# Shaping a nanobody against the toxin RelE

The target was the addiction module toxin RelE from Micrococcales.

Target sequence: MKPLDFSPLADEKWAYIVEHDRKLAEAIDPVFDRIESGALPGQMFDNHARFTTVRVHGRDEICAVVWEVKDDHLYVVYVGRSPVS

Starting nanobody, numbered sequentially along its chain: QVQLVESGGGSVQAGGSLRLSCAASGYTSSDYTVGWFRQAPGKEREGVAALLILLSSTYYADSVKGRFTVSLDNAKNTVYLQMNSLKPEDTALYYCAAVEAVVINQLNPNLYDYWGQGTQVTVSA

This is the structural model for those sequences.
């Protein structure tokens, strides 16, 4: 099991969400746990990146968590809005 | 406020090349996605190519793979579309577009917030 770490950008975006949007933070936080535990493998986004989408029940806005699989850790590179059609 | 200005369009014979430029200003972070789109008369706007700046990842429509290349010049804050082996079917008004997000379906024009005015590309047989 590889530890989960955050890029500076992802860390800033996550901190903002935690401070300003409690419901979104509550929807995203379990996603980090599932990624770290291996319960959520994600979809291939690129040759080396994976993603999953998150929505707060009752809202139209879609958010994404994007992460990379490194040799010794999982690396979250993006947390934030990700519009889908 | 993000602003986009396209240039480099023109007329060329089939088999020729053109390079389009999209000069951008007003970005506030590195999580932009930039896309190139085109619209021929009487047709819907379609995705051509995209660049996810955060990951330096590129995406192309099947109809242009191997012929078109998208790239970034960080110093000039400019995204290019190099178009080689042009065909009459490539004739269209070409737009660059941007969104301050990671976009999952990169070639869907509905996902982009900011748009340039467009530059015409005409490919004669």
């Amino acid at each position: 099991m590889k530890p989960l770490d955050f890029s500076p950008l992802a860390d800033e975006k996550w901190a903002y969400i935690v401070e300003h949007d409690r419901k979104l933070a509550e929807a995203i936080d379990p996603v980090f746990d599932r990624i770290e535990s291996g319960a959520l493998p994600g979809q291939m986004f690129d040759n080396h990146a994976r993603f999953t989408t998150v929505r707060v029940h009752g809202r139209d806005e879609i958010c994404a968590v994007v992460w990379e699989v490194k040799d010794d850790h999982l690396y979250v590179v993006y947390v934030g809005r990700s519009p889908v059609s | 406020q993000v602003q986009l200005v396209e240039s480099g369009g023109g007329s060329v014979q089939a088999g020729g090349s053109l390079r389009l430029s999209c000069a951008a200003s007003g970005y506030t972070s590195s999580d932009y996605t930039v896309g190139w789109f085109r619209q021929a008369p009487g047709k819907e706007r379609e995705g051509v190519a995209a660049l996810l700046i955060l990951l330096s990842s590129t995406y192309y429509a099947d109809s242009v793979k191997g012929r078109f290349t998208v790239s970034l010049d960080n110093a000039k804050n400019t995204v290019y579309l190099q178009m080689n082996s042009l065909k009459p079917e490539d004739t269209a008004l070409y737009y660059c577009a941007a969104v301050e997000a990671v976009v999952i379906n990169q070639l869907n024009p509905n996902l982009y917030d900011y748009w340039g005015q467009g530059t015409q590309v005409t490919v004669s047989a």

All structures and binding outcomes described here were predicted by computation, not measured.

## 1. S30N

Ser30, in the binder's CDR1, only grazed target Leu9. Replacing it with asparagine left predicted binding about the same, and the starting design was retained. Asn30 made no lasting target contact, suggesting that this peripheral position contributed little with either polar side chain.

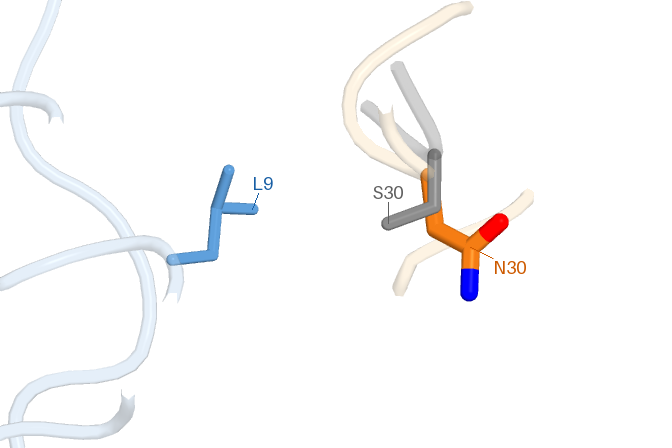
S30N near target Leu9, with the old side chain in gray, the new one in orange and the target in blue. Throughout, dashed lines are the polar contacts of just the one model drawn; the description keeps to bonds found in a majority of the models.

## 2. I104L

Ile104, in the binder's CDR3, lay against target Phe45 and Phe51. With leucine in its place, the modelled interface was neither better nor worse, and the edit was not kept. Leu104 met both rings, which apparently accepted either branching pattern.

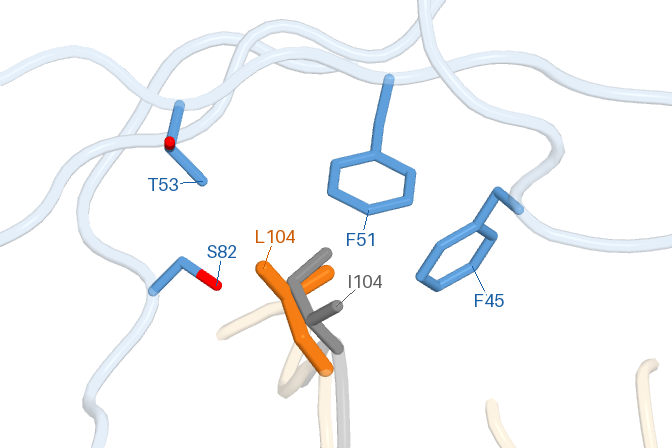
I104L among target Phe45, Phe51, Thr53 and Ser82.

## 3. V102I+L111T

In CDR3, Val102 touched target Phe45 and Tyr78 and made a backbone hydrogen bond to Ser82, while binder Leu111 rested on target Pro83, Val84 and Ser85. The double mutant was predicted to bind better and became the best design so far.

Ile102 preserved valine's contacts. Thr111 kept target Pro83 and Val84, and binder Asn110 took over the contact with Ser85. The larger isoleucine may have fitted the aromatic surface more fully, or threonine may have suited the target's chain end, but neither edit was tested alone.

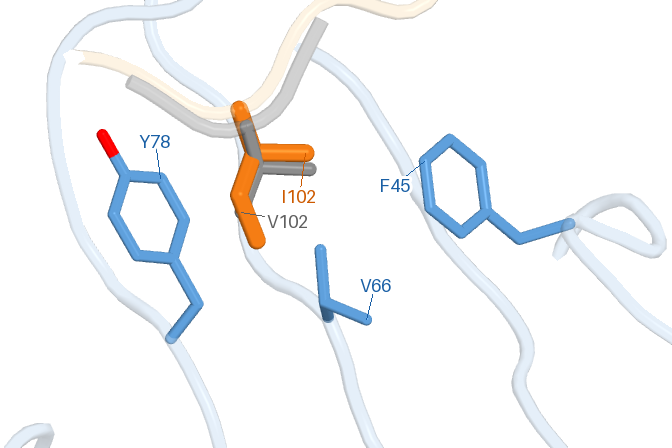
V102I beside target Phe45, Val66 and Tyr78.

## 4. L54P

Leu54, in CDR2, contacted target Leu9 and Tyr78. Proline brought a large predicted loss and was discarded. The mutant could not be placed reliably on the target. Proline has a shorter reach and restricts the backbone, so it may have both removed hydrophobic contact and distorted the loop.

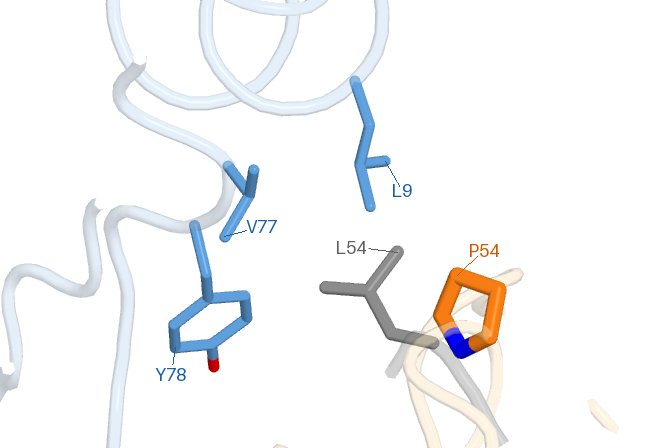
L54P laid onto the earlier design's pose, with target Leu9, Val77 and Tyr78.

## 5. I104L

Leucine was tried again at binder position 104, now alongside V102I+L111T, where isoleucine still touched target Phe45 and Phe51. Predicted binding was essentially unchanged, so isoleucine stayed. Leu104 held both rings and also reached target Val84, an extra contact that brought no evident benefit.

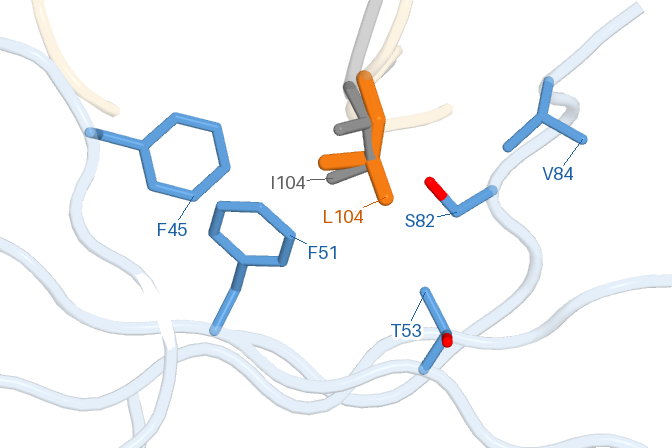
I104L with target Phe45, Phe51, Thr53, Ser82 and Val84.

## 6. L55D

Leu55, in CDR2, sat against target Phe45. With aspartate there, the modelled interface deteriorated sharply, and the edit was dropped. No dependable binding arrangement emerged. A carboxylate is costly to strip of water, and a phenyl ring probably offered little in return.

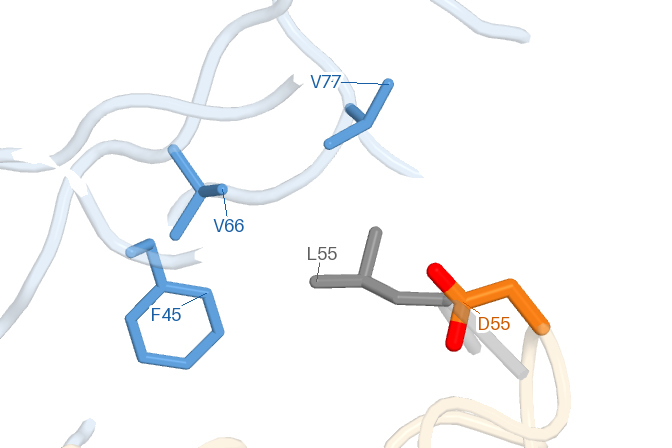
L55D laid onto the earlier design's pose, with target Phe45, Val66 and Val77.

## 7. I104G

This edit removed the side chain with which binder Ile104 met target Phe45 and Phe51. The mutant was predicted to bind far worse and was set aside. Its position on the target was uncertain. Glycine probably left the rings uncovered and may also have loosened CDR3.

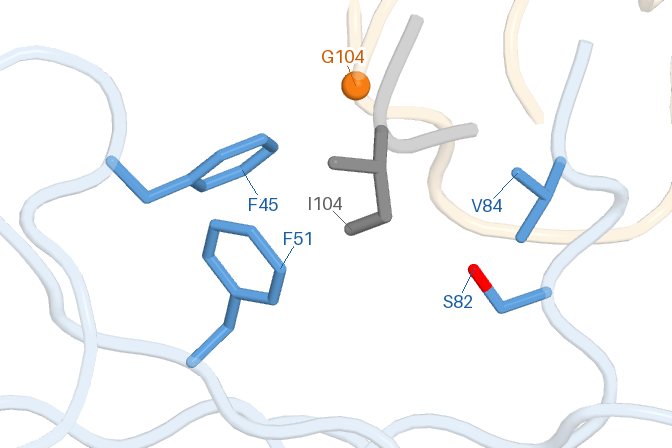
I104G with target Phe45, Phe51, Ser82 and Val84.

## 8. S57T

Ser57, in CDR2, formed a hydrogen bond with target Asp46. Threonine gave a predicted gain and was carried forward. Thr57 lacked that bond and only brushed target Asp46 and Asn47, so the contacts did not explain the result. Its branched side chain may have steadied the local backbone.

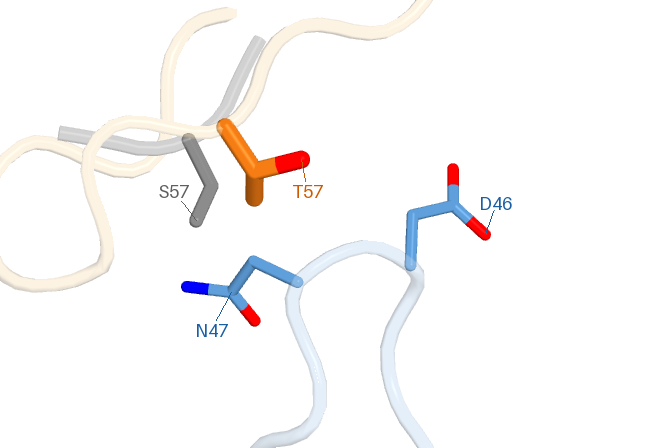
S57T beside target Asp46 and Asn47.

## 9. I102P

Binder Ile102 lay against target Phe45 and Tyr78, with a backbone hydrogen bond to Ser82. The proline mutant was predicted to bind worse than the best design so far and was not kept.

Pro102 retained those contacts, and binder Asn108 gained a hydrogen bond to target Ser85. In CDR2, however, Leu54 lost target Leu9, and Leu55 lost both target Val66 and its backbone hydrogen bond to Asn47. Proline in one loop may thus have shifted the seating of another.

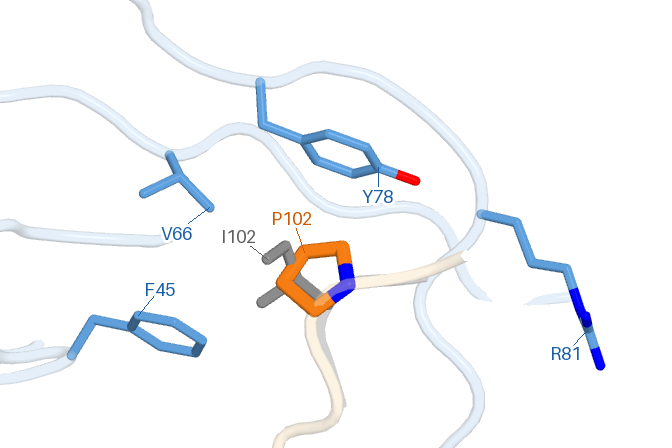
I102P with target Phe45, Val66, Tyr78 and Arg81.

## 10. V103W+D113G

In CDR3, Val103 lightly touched target Ser82 and Pro83, and binder Asp113 formed a salt bridge with target Arg81. Together the edits caused a large predicted loss, and both were dropped. No convincing complex was obtained. Tryptophan may have crowded the interface, and glycine could not supply the salt bridge, but their shares of the loss could not be separated.

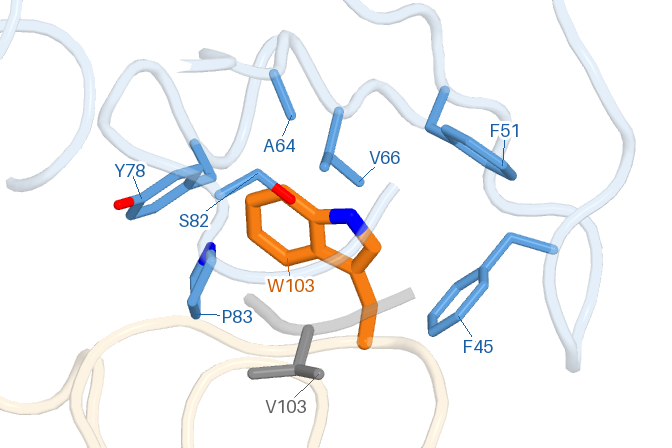
V103W with target residues including Phe45, Phe51, Tyr78, Ser82 and Pro83.

## 11. D113Q

Binder Asp113, the charged partner of target Arg81, was changed to neutral glutamine. The modelled interface deteriorated, and aspartate was retained. Gln113 found no steady partner, and binder Ala101 also lost contact with Arg81. The salt bridge probably helped to position the arginine as well as attracting it.

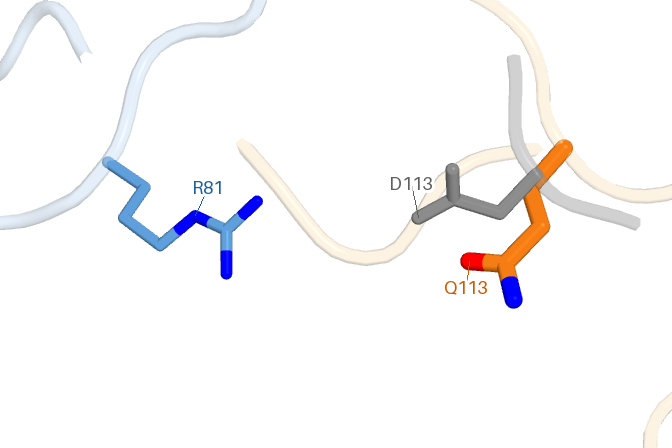
D113Q near target Arg81.

## 12. I104S

In the best design so far, Ile104 rested chiefly on target Phe51. The serine mutant was predicted to bind far worse and was rejected. It had no well-defined position on the target. With leucine tolerated and both glycine and serine costly, this site appeared to need hydrophobic bulk.

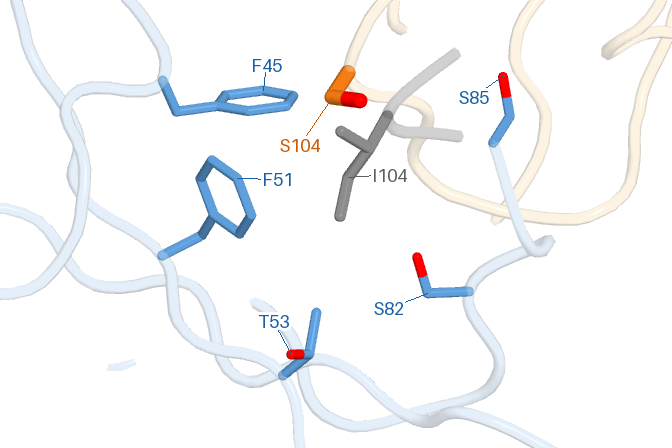
I104S with target Phe45, Phe51, Thr53, Ser82 and Ser85.

## 13. V99S

Val99, in CDR3, made only glancing contact with target Arg81 and Pro83. Serine produced a predicted loss and was not adopted. Ser99 grazed the same residues, but binder Leu55 lost its contacts with target Asn47 and Val66, and binder Ala101 lost target Pro83. Valine may have mattered mainly by supporting the shape of the binding loops.

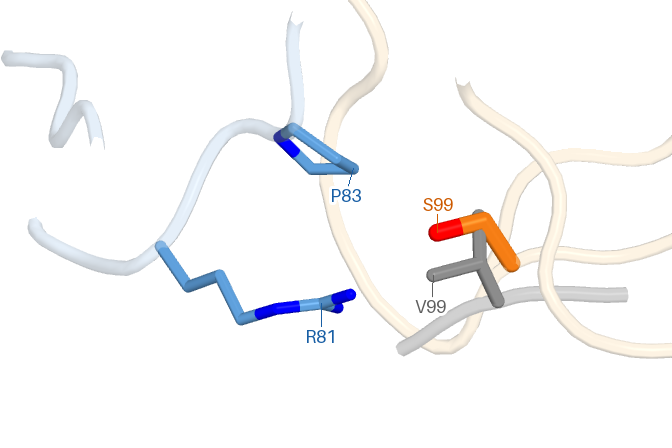
V99S near target Arg81 and Pro83.

## 14. L55F+V99I

Binder Leu55 contacted target Phe45 and Val66 and made a backbone hydrogen bond to Asn47, while binder Val99 skimmed target Arg81 and Pro83. With both enlarged, the modelled interface deteriorated greatly, and neither edit was kept.

Phe55 touched target Phe45, His48, Val66 and Val77 but lacked the bond to Asn47, and Ile99 settled against target Pro83. Binder Thr57 gained contact and a hydrogen bond with target Asp46, and binder Ile104 reached target Val84. Meanwhile, binder Leu54, Ala101 and Thr111 lost target Tyr78, Pro83 and Val84, respectively. The added bulk seemed to rearrange the fit unfavorably, though neither edit could be blamed alone.

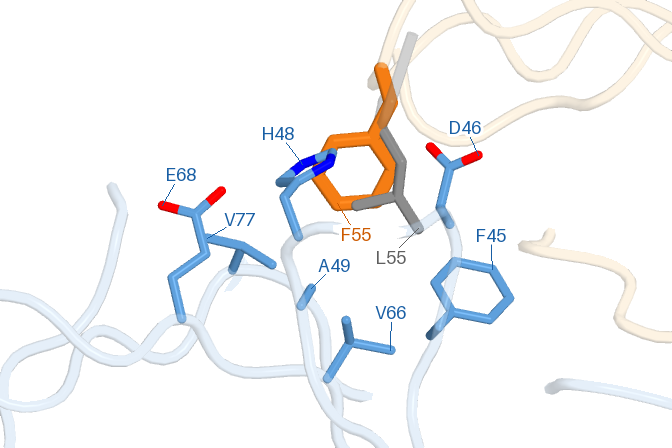
L55F with target residues including Phe45, His48, Val66 and Val77.

## 15. L54R

Binder Leu54, lying against target Leu9 and Tyr78, was replaced by arginine. A large predicted loss followed, and leucine stayed. The mutant adopted no trustworthy pose. A long, charged side chain probably suited this largely nonpolar patch poorly and, like proline, failed to reproduce leucine's fit.

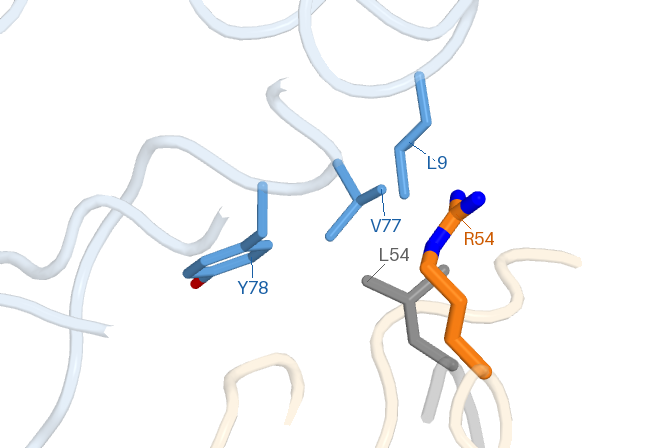
L54R laid onto the earlier design's pose, with target Leu9, Val77 and Tyr78.

## 16. T28F

Thr28, in CDR1, had no persistent contact with the target. The phenylalanine mutant was predicted to bind better and became the best design so far. Phe28 made no steady contact either, although binder Leu54 now reached target Val77. The effect was presumably indirect, perhaps through loop conformation, and the contacts did not establish its cause.

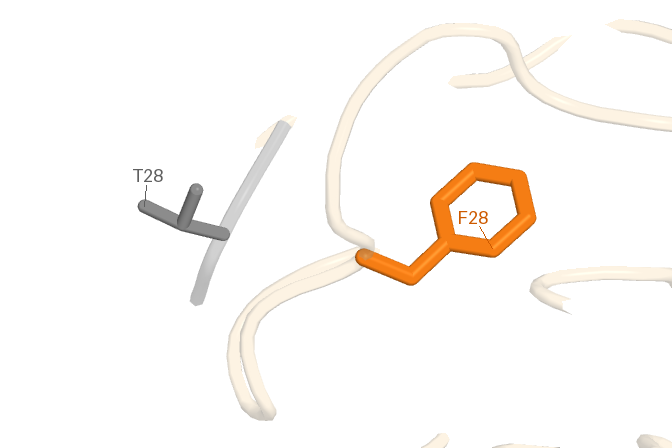
T28F, with the old binder laid onto the new pose and no target residue close enough to draw.

## 17. T57H+N110H

Thr57 in CDR2 now rested against target Asn47, and Asn110 in CDR3 against target Ser85. Histidine at both positions gave a predicted loss, and the pair was discarded. His57 contacted target Asp46 instead, while His110 stayed with Ser85. Either ring may have fitted these polar sites less well than the smaller residue it replaced.

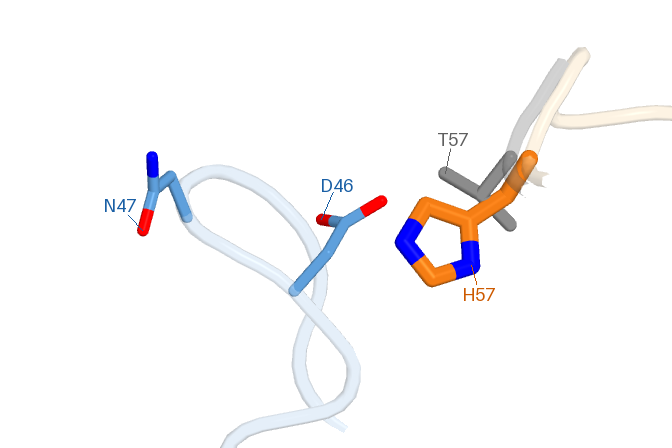
T57H beside target Asp46 and Asn47.

## 18. V103R

Binder Val103 made faint contact with target Phe45, Ser82 and Pro83. With arginine, the modelled interface deteriorated severely, and the edit was dropped. No reliable complex remained to inspect. Size or charge may have been responsible, and a shortage of room would also fit the earlier mutant containing tryptophan here.

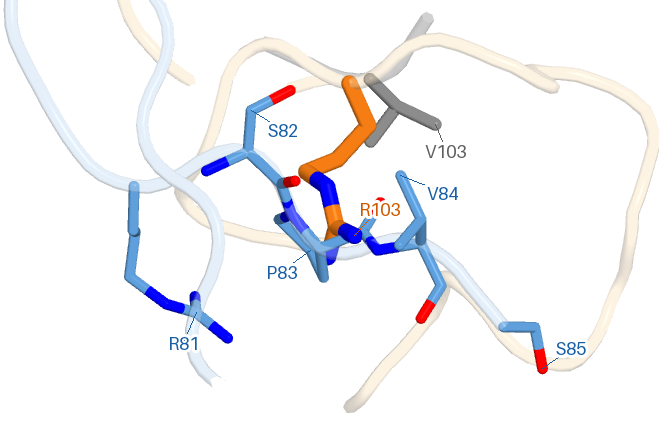
V103R laid onto the earlier design's pose, with target Arg81, Ser82, Pro83, Val84 and Ser85.

## The final design and what the target favors

The best design overall carried T28F+S57T+V102I+L111T. It was predicted to bind far better than the starting nanobody, with moderate confidence in its modelled interface.

Final sequence: QVQLVESGGGSVQAGGSLRLSCAASGYFSSDYTVGWFRQAPGKEREGVAALLILLSTTYYADSVKGRFTVSLDNAKNTVYLQMNSLKPEDTALYYCAAVEAIVINQLNPNTYDYWGQGTQVTVSA

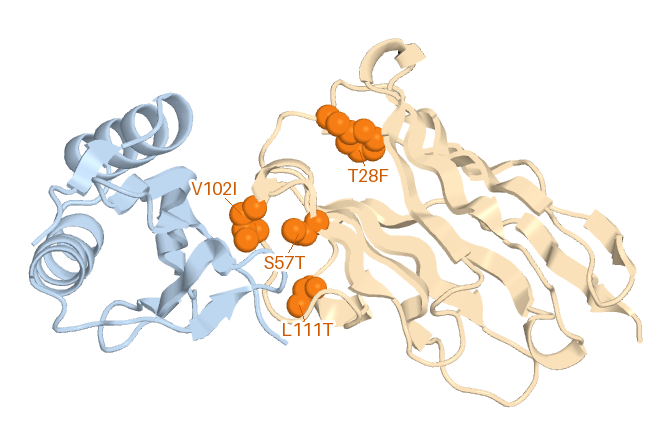
The final complex, with the target in pale blue, the binder in pale orange and side chains that differ from the start as orange spheres.

The predictions favored medium-sized aliphatic side chains over the target's hydrophobic strands. Binder Leu52, Leu55, Ile102 and Ile104 gathered around target Phe45, with Ile104 also covering Phe51, and binder Leu54 met target Leu9, Val77 and Tyr78. Position 104 accepted isoleucine or leucine about equally.

Polar contacts accompanied this core. Binder Asp31 and Asp113 formed salt bridges with target Lys13 and Arg81, respectively, and the predictions favored keeping the charge at 113, while Asp31 went untested. Backbone hydrogen bonds joined binder Leu55 to target Asn47 and binder Ile102 to target Ser82. Threonine was favored at binder position 57 and phenylalanine at 28, while Ile102 and Thr111 were supported as a pair.

On the binder, the predictions argued against arginine at 54, aspartate at 55, proline at 54 or 102, glycine or serine at 104, and enlarging 55 and 99 together. They also favored keeping Val99 and Val103, whose light contacts with the target understated the predicted cost of replacing them.